# Nanobody substitutions against YbhB and YbcL

The target is YbhB and YbcL, from Gammaproteobacteria: MAKIQIIVGTVEGTAWKAAQSAAVIMEKLGHQAEVNEETTPQDLLRDSNEILLVCCSTTGNGEIPRNIYPVYSALDNEVLDLSGRRYGVIALGDRGYPRFAHAGLLLEDAFYRSGARRIGDILTIDAQVEDRPHFAAAIWAKDWVNDIGHELH

The starting nanobody, numbered sequentially along its chain, is: QVQLVETGGGLVQAGGSLRLSCVASGGLSSLKSMGWFRQAPGKERDFVAGIDLEEGATYYQDSVKGRFTISRDNAKNTVYLQMNSLKPEDTAVYYCKARPKRPPGSREPDAVWGRGTLVTVSS

Co-folded model of the target and the binder:
């Protein structure tokens, strides 16, 4: 049984819906999952037993959504020390734009540079071909939580 | 380069206080951040508190928030951990850690660790 904090970066709520769908499936599988809509940098360090899951949209300009920018800034400046922590990434984007899923990729790099190590692959969700990103996130989360069991052993 | 030396550990009764000190021999100016981790017997090292040496922001694990305070004295090249209201579950070796400034593009920063100082909290 894992304890997961899901960190959401969103402009129009798509990443929030994806995060909620992932949380529901992980809870059905017997894990604790909390979607933190108003994540502060301090929240990442609140409980060392949490595995962190980033679920983040990319703005039309390829930028980090404003609601998660303080978290990104703290990670990018490397003032948070996440040594020993594990994370996953769901990166939403649109291949019709030059910087596909860029916000999620920036967050992934910042987590790694802060000392955390990723479990599994990054999920990218392309709005050009996926009209139900919350289903894609839930399917991925089912497999990702199995990866948690293997990585922690 | 930078070497870290912790002092201030010891035996204390529950409810007591200790102050840990970490002196950075190369000074603080080459460092991005400093912090404290602890390792209880049979457990992995666990984050306790951190301080941003450029902007001064501080961060704490929830289990110590409100009881522990991290601070610095630039003139003495020292970071402190004031530990109040100590509990038996705070018993651990406490390690000072520093993160040097590094060039852009490197994904794996070198970290500098102190040797550790033992804190024992008796009930």
């Amino acid at each position: 049984m894992a304890k997961i904090q899901i960190i959401v970066g969103t402009v129009e709520g798509t990443a929030w819906k994806a995060a909620q769908s992932a949380a529901v499936i992980m809870e059905k599988l017997g894990h604790q999952a909390e979607v933190n809509e108003e994540t502060t940098p301090q929240d990442l360090l609140r409980d060392s037993n949490e595995i962190l899951l980033v679920c983040c949209s990319t703005t039309g300009n390829g930028e980090i959504p404003r609601n998660i920018y303080p978290v990104y800034s703290a990670l990018d400046n490397e003032v948070l020390d996440l040594s020993g922590r594990r994370y996953g990434v769901i990166a939403l984007g649109d291949r019709g734009y030059p910087r596909f899923a860029h916000a999620g990729l920036l967050l992934e790099d910042a987590f790694y540079r802060s000392g955390a190590r990723r479990i599994g692959d990054i999920l990218t969700i392309d709005a050009q071909v996926e009209d139900r990103p919350h289903f894609a996130a839930a399917i991925w989360a089912k497999d990702w939580v199995n990866d948690i069991g293997h990585e922690l052993h | 380069q930078v070497q870290l030396v912790e002092t201030g550990g010891g035996l204390v009764q529950a409810g007591g206080s200790l102050r840990l000190s970490c002196v950075a021999s190369g000074g603080l100016s080459s460092l991005k951040s400093m912090g404290w981790f602890r390792q209880a017997p049979g457990k992995e090292r666990d984050f306790v508190a951190g301080i941003d040496l450029e902007e001064g922001a501080t961060y704490y694990q929830d289990s110590v928030k409100g009881r522990f305070t991290i601070s610095r004295d630039n003139a003495k090249n020292t970071v402190y951990l004031q530990m109040n209201s100590l509990k038996p579950e705070d018993t651990a070796v406490y390690y000072c850690k520093a993160r040097p400034k590094r060039p852009p593009g490197s994904r794996e920063p070198d970290a500098v660790w102190g040797r550790g100082t033992l804190v024992t909290v008796s009930s």

Every structure here is a computer model, and every binding outcome is predicted from those models rather than measured.

## CDR2 and the flanking loops

The first variant is L28F+D52S+E108D. In the binder, Leu28 in CDR1 has no lasting contact, Asp52 in CDR2 rests against target Val79, and Glu108 in CDR3 hydrogen-bonds to target Tyr112. Predicted binding is improved, making this the current lead. In a shifted pose, Ser52 hydrogen-bonds to target Asn77 and binder Ser33 reaches the target backbone at Asn77 and Glu78, while Phe28 and Asp108 make no steady contact. A smaller, neutral residue 52 may fit better, though no substitution can be credited alone.

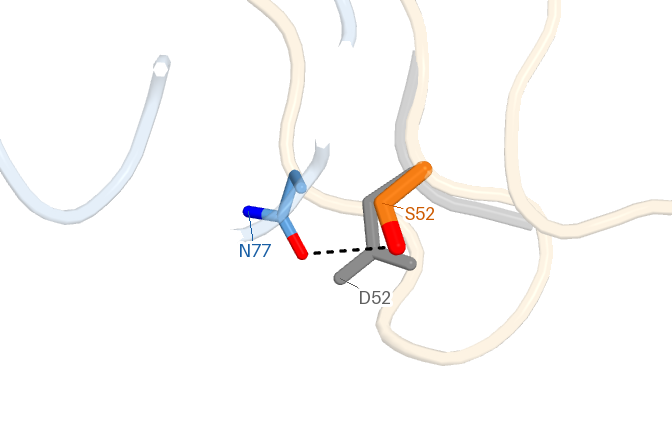
D52S near target Asn77, with the old binder overlaid on the new pose (old side chain gray, new orange, target blue). Here and below, any dashes link polar atoms that lie close in one sampled model; the description keeps to bonds found in a majority of the models.

Y59S+P109Y alters binder Tyr59 in CDR2, which touches target Ser73, Ala74, Asn77 and Val79, and Pro109 in CDR3, which lies against target Arg113 and Gly115. The pair is expected to hurt and is dropped. Ser59 hydrogen-bonds to target Gln42, and Tyr109 to target Asp81 and Ser83, but these bonds may not repay the lost aromatic packing at 59.

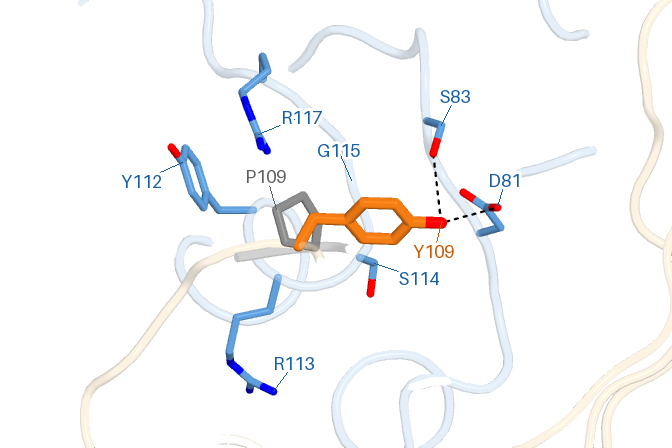
P109Y beside target Asp81, Ser83, Ser114 and Gly115.

Next comes A57N+K97S+R107L. Binder Ala57 in CDR2 grazes target Asn77. In CDR3, Lys97 hydrogen-bonds to the target backbone at Glu78 and Leu80, while Arg107 forms salt bridges with target Glu108 and Asp109 and leans on Tyr112. Predicted binding is sharply reduced, so the lead stands. No reliable pose emerges; removing positive charges that face acidic surface is a plausible cause.

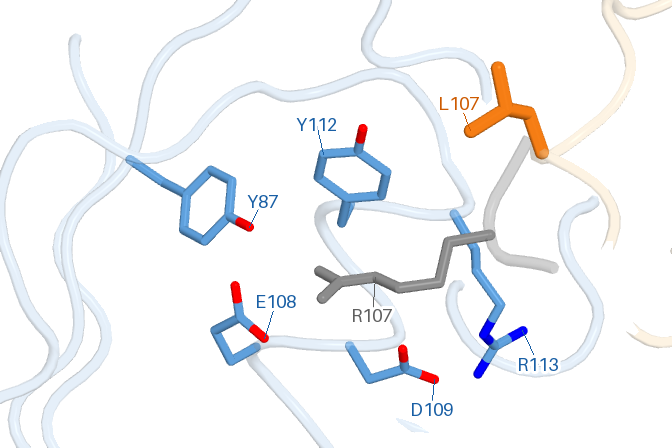
R107L overlaid on the earlier pose, near target Glu108, Asp109 and Tyr112.

S33F+P109Y pairs the same proline substitution with one at binder Ser33 in CDR1, which hydrogen-bonds to the target backbone at Asn77 and Glu78. Predicted binding is reduced, and neither is kept. The pose shifts, and both new rings meet target Asp81. Phenylalanine cannot make serine's side-chain bonds, although Tyr109, present in both weaker variants that include it, is also suspect.

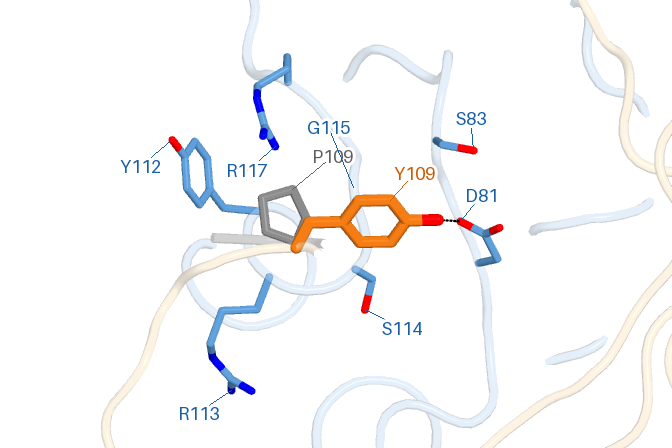
P109Y with target Asp81, Ser83, Ser114 and Gly115.

S52Q changes only binder Ser52, which is hydrogen-bonded to target Asn77. This is expected to hurt badly, and serine stays. Gln52 lies against target Val79 instead, and binder Ser33 loses its bond to the target's Asn77 backbone. The longer side chain probably keeps this stretch from settling closely.

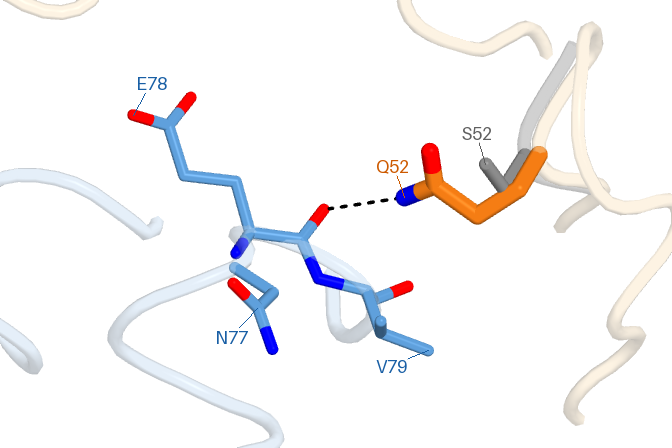
S52Q near target Asn77, Glu78 and Val79, with the old binder overlaid on the new pose.

S33K replaces the binder serine that bonds to the target backbone at Asn77 and Glu78. Predicted binding is greatly reduced, leaving the lead as it is. The complex cannot be modelled with confidence. Despite the acidic neighbourhood, lysine may be too long here, which would also fit the phenylalanine result.

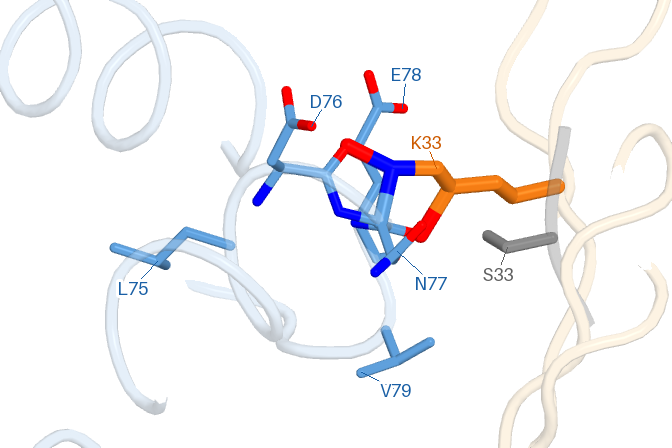
S33K beside target Asp76, Asn77 and Glu78.

## CDR3 and the target's acidic loop

R99L+R102H acts on CDR3, where binder Arg99 touches target Glu78, and Arg102 forms a salt bridge with Glu78 and a hydrogen bond to the target's Arg113 backbone. The combination is expected to hurt severely and is set aside. No trustworthy pose results. Leucine is uncharged and histidine mostly so, which suggests that this surface needs positive partners.

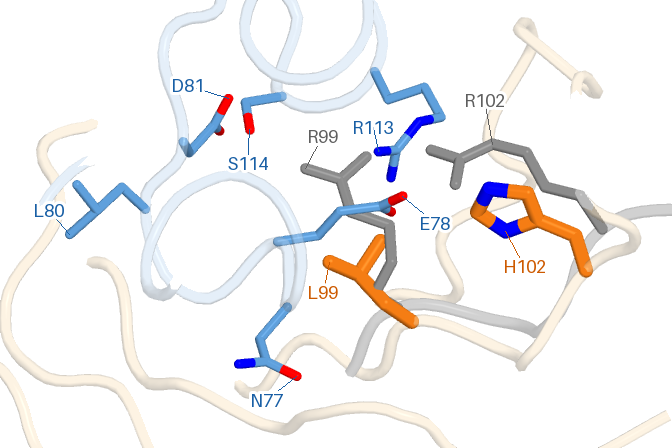
R99L+R102H near target Glu78, Asp81 and Arg113.

A57D+A111D changes peripheral binder residues: Ala57 just brushes target Asn77, and Ala111 in CDR3 has no steady partner. Together they are expected to help, and the variant becomes the current lead. Asp57 makes no lasting contact, while Asp111 sits near the like-charged target Asp81, so their own contacts do not explain the gain. It may come from a shifted pose that puts binder Tyr59 against target Leu45 and Leu80, and framework Phe37 against target Ser83.

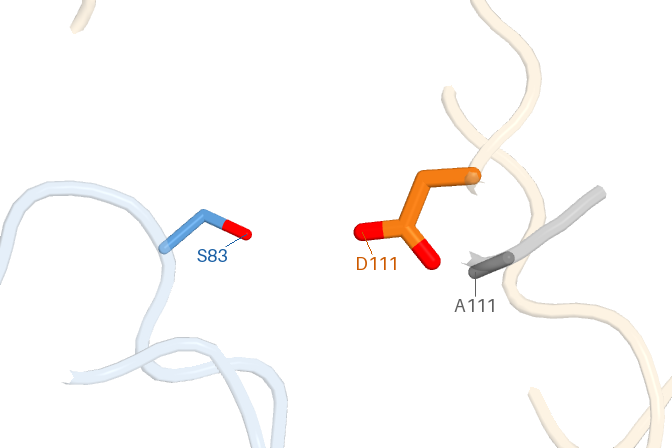
A111D near target Ser83.

## The CDR1 and CDR2 face

In K32R+S52T, the old binder Lys32 of CDR1 hydrogen-bonds to the target's Asn77 backbone and touches Glu78, while Ser52 now rests on target Val79. Predicted binding is strongly reduced, and the lead is retained. Arg32 gains a salt bridge with target Glu78 but approaches the positive Arg113, and Thr52 touches target Asn77 and Val79. As the pose moves, binder Tyr59 leaves target Leu45, and framework Asp62 loses its backbone bond to target Arg46. Even conservative increases in bulk may unseat this face.

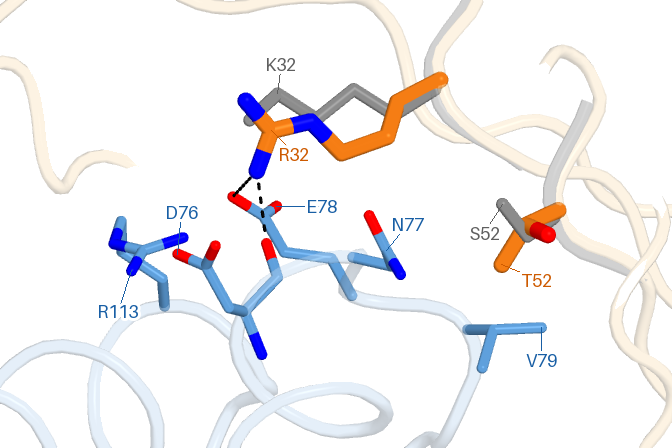
K32R+S52T near target Asn77, Glu78, Val79 and Arg113, with the old binder overlaid on the new pose.

S33N+E55V+Y59I involves binder Ser33, now only skimming target Glu78 and Val79; Glu55 in CDR2, with no steady contact; and Tyr59, lying across target Gln42, Leu45 and Leu80. The set is expected to hurt considerably and is discarded. Asn33 bonds to the target's Glu78 backbone, Val55 stays unengaged, and Ile59 keeps the leucines but loses Gln42. The bond between binder Asp62 and target Arg46 also goes. Isoleucine may be a poor substitute for a broad ring, though the cause is not isolated.

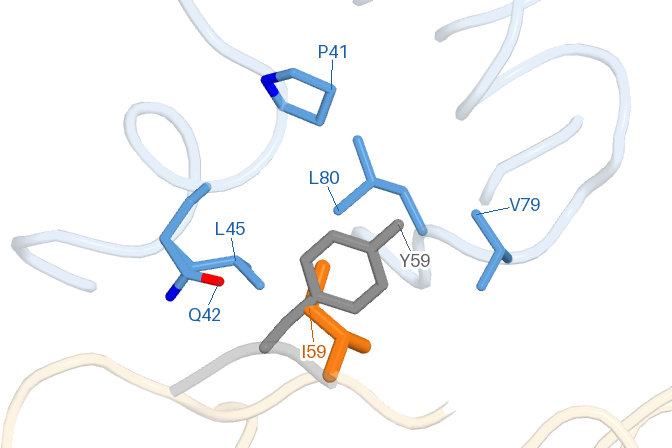
Y59I with target Gln42, Leu45 and Leu80.

## The hydrophobic patch and the CDR3 arginines

Y59K+R102G removes the binder ring covering target Gln42, Leu45 and Leu80, along with the arginine bridging to target Glu78. Predicted binding is heavily reduced, and both original residues stay. Modelling finds no dependable pose. Lysine would bring charge to a hydrophobic patch, and glycine offers no side chain, so either could be responsible.

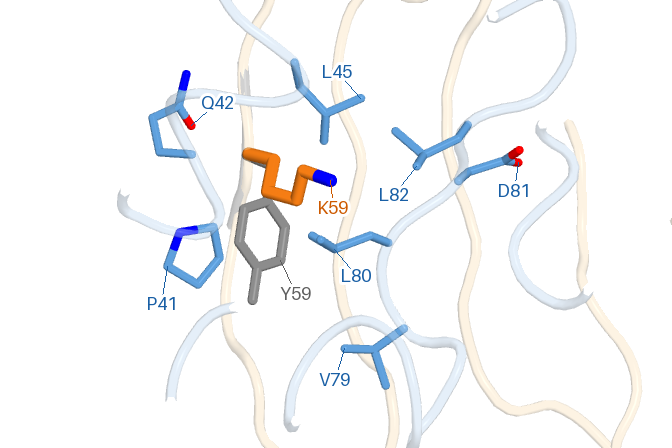
Y59K overlaid on the earlier pose, near target Gln42, Leu45 and Leu80.

P100R changes a CDR3 proline that has no persistent target contact. Predicted binding is improved, and this is the new current lead. Arg100 has no steady partner either, but neighbouring binder Arg99 gains a salt bridge with target Asp81 and a hydrogen bond to Ser83, while Arg99 and Arg102 release the target's Arg113 backbone. Removing proline may let the loop rearrange, and added positive charge may suit the acidic surface.

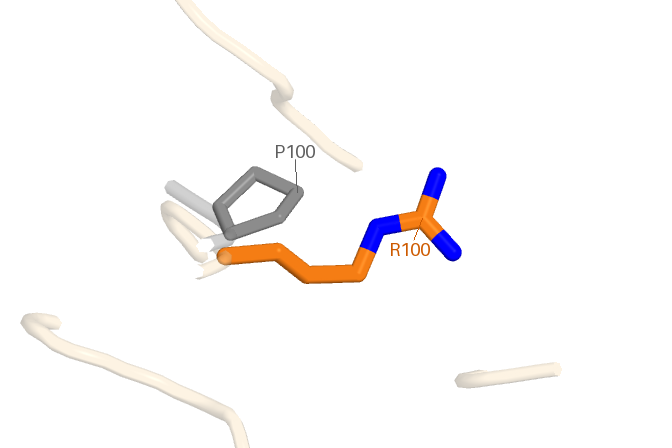
P100R, with no target residue close enough to draw.

For Y59N+R102M, binder Tyr59 starts out spanning target Pro41, Gln42, Leu45 and Leu80, with Arg102 bridging to target Glu78. These substitutions are expected to hurt substantially and are not kept. Asn59 hydrogen-bonds to target Gln42 but loses Pro41 and Leu80. Met102 still touches target Glu78 and Arg113, without the salt bridge. Partial packing apparently cannot replace the ring, the charge, or both.

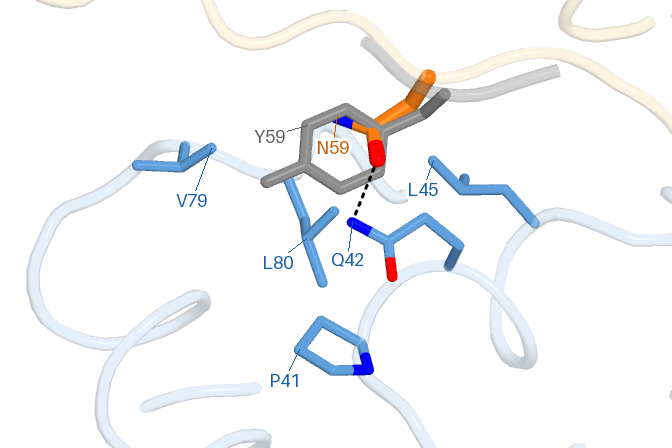
Y59N with target Pro41, Gln42, Leu45 and Leu80.

R102E+R107E reverses the charges of the binder arginines paired with target Glu78 and with target Glu108 and Asp109, respectively. Predicted binding is drastically reduced, so the arginines remain. No credible pose is found, probably because the glutamates would be repelled by those acidic residues.

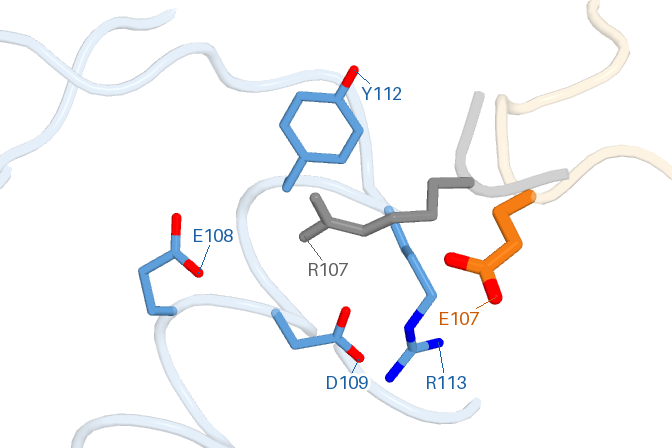
R107E near target Glu108, Asp109 and Tyr112.

R99L, on its own, replaces the binder arginine that bridges to target Asp81 and hydrogen-bonds to Ser83 and the backbone of Leu80 and Ser114. It is expected to hurt greatly and is rejected. Leu99 merely rests against target Asp81, and binder Asp108 loses a salt bridge with target Arg117. This single substitution suggests that the position needs arginine's charge and hydrogen-bond donors.

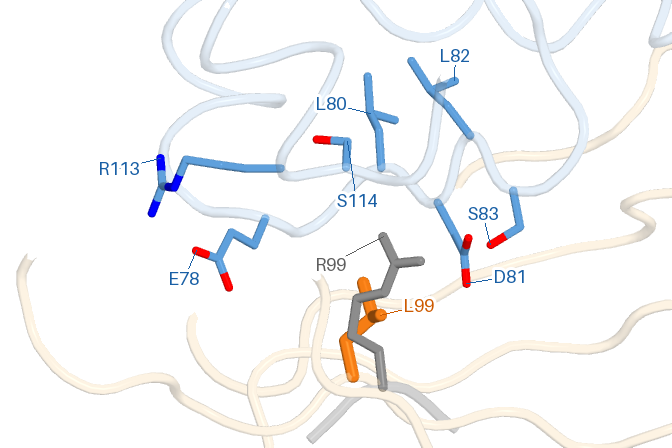
R99L among target Leu80, Asp81, Ser83 and Ser114.

## CDR2 beside target Val79

S52V+T58I changes binder Ser52, against target Val79, and Thr58, in marginal contact with target Gln42. Predicted binding is much reduced, and the lead holds. Val52 touches target Asn77 and Val79, while Ile58 has no steady contact. As with threonine at 52, binder Tyr59 leaves target Leu45 and binder Asp62 loses its backbone bond to target Arg46, hinting that a branched residue 52 displaces the interface.

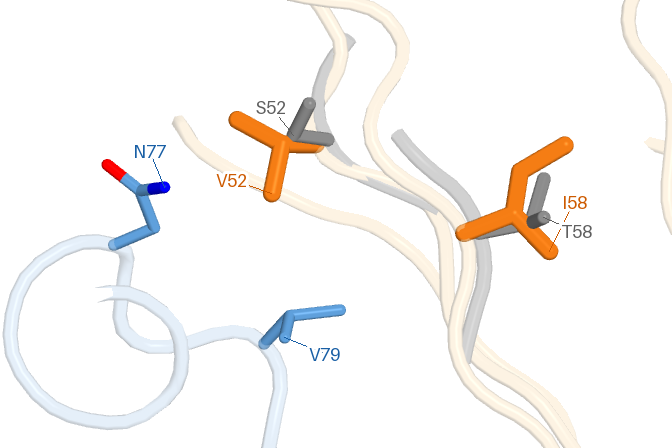
S52V+T58I near target Asn77 and Val79, with the old binder overlaid on the new pose.

## The interface as a whole

The best design carries L28F+D52S+A57D+P100R+E108D+A111D. Its predicted binding is greatly improved over the start, and its interface is modelled with confidence.

Its sequence is: QVQLVETGGGLVQAGGSLRLSCVASGGFSSLKSMGWFRQAPGKERDFVAGISLEEGDTYYQDSVKGRFTISRDNAKNTVYLQMNSLKPEDTAVYYCKARRKRPPGSRDPDDVWGRGTLVTVSS

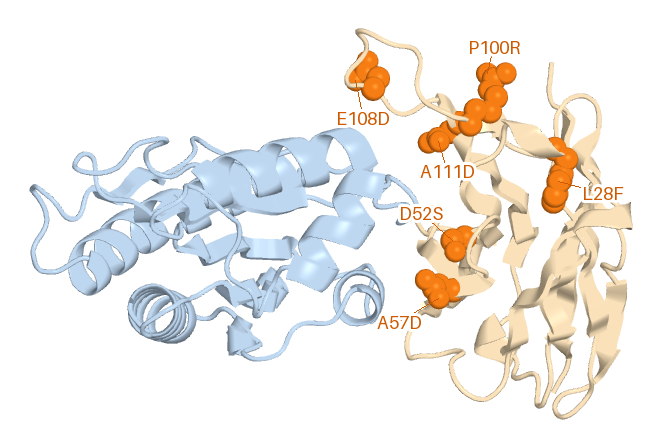
The final complex, with the target pale blue, the binder pale orange and substituted side chains as orange spheres.

The predictions favor a positively charged CDR3 facing the target's acids: binder Lys97 and Arg99 at Asp81, Arg102 at Glu78, and Arg107 at Glu108 and Asp109. The evidence is clearest for Arg99, since the others changed only in combinations. Arginine is also favored over proline at binder position 100, apparently indirectly.

The models likewise favor aromatic Tyr59 over target Pro41, Gln42, Leu45 and Leu80, though it too was never changed alone. The binder's framework supports this face, with Phe47 on target Leu45 and backbone bonds from Tyr60 and Asp62 to target Gln42 and Arg46. Beside the target's Asn77–Val79 stretch, small serines are preferred at binder positions 33 and 52, with Lys32 retained.

The predictions argue against enlarging those serines, replacing the ring at 59, putting tyrosine at 109, or neutralizing or reversing the contacting CDR3 charges. Aspartates at peripheral binder positions 57 and 111 appear acceptable, so charge should be judged by where it sits.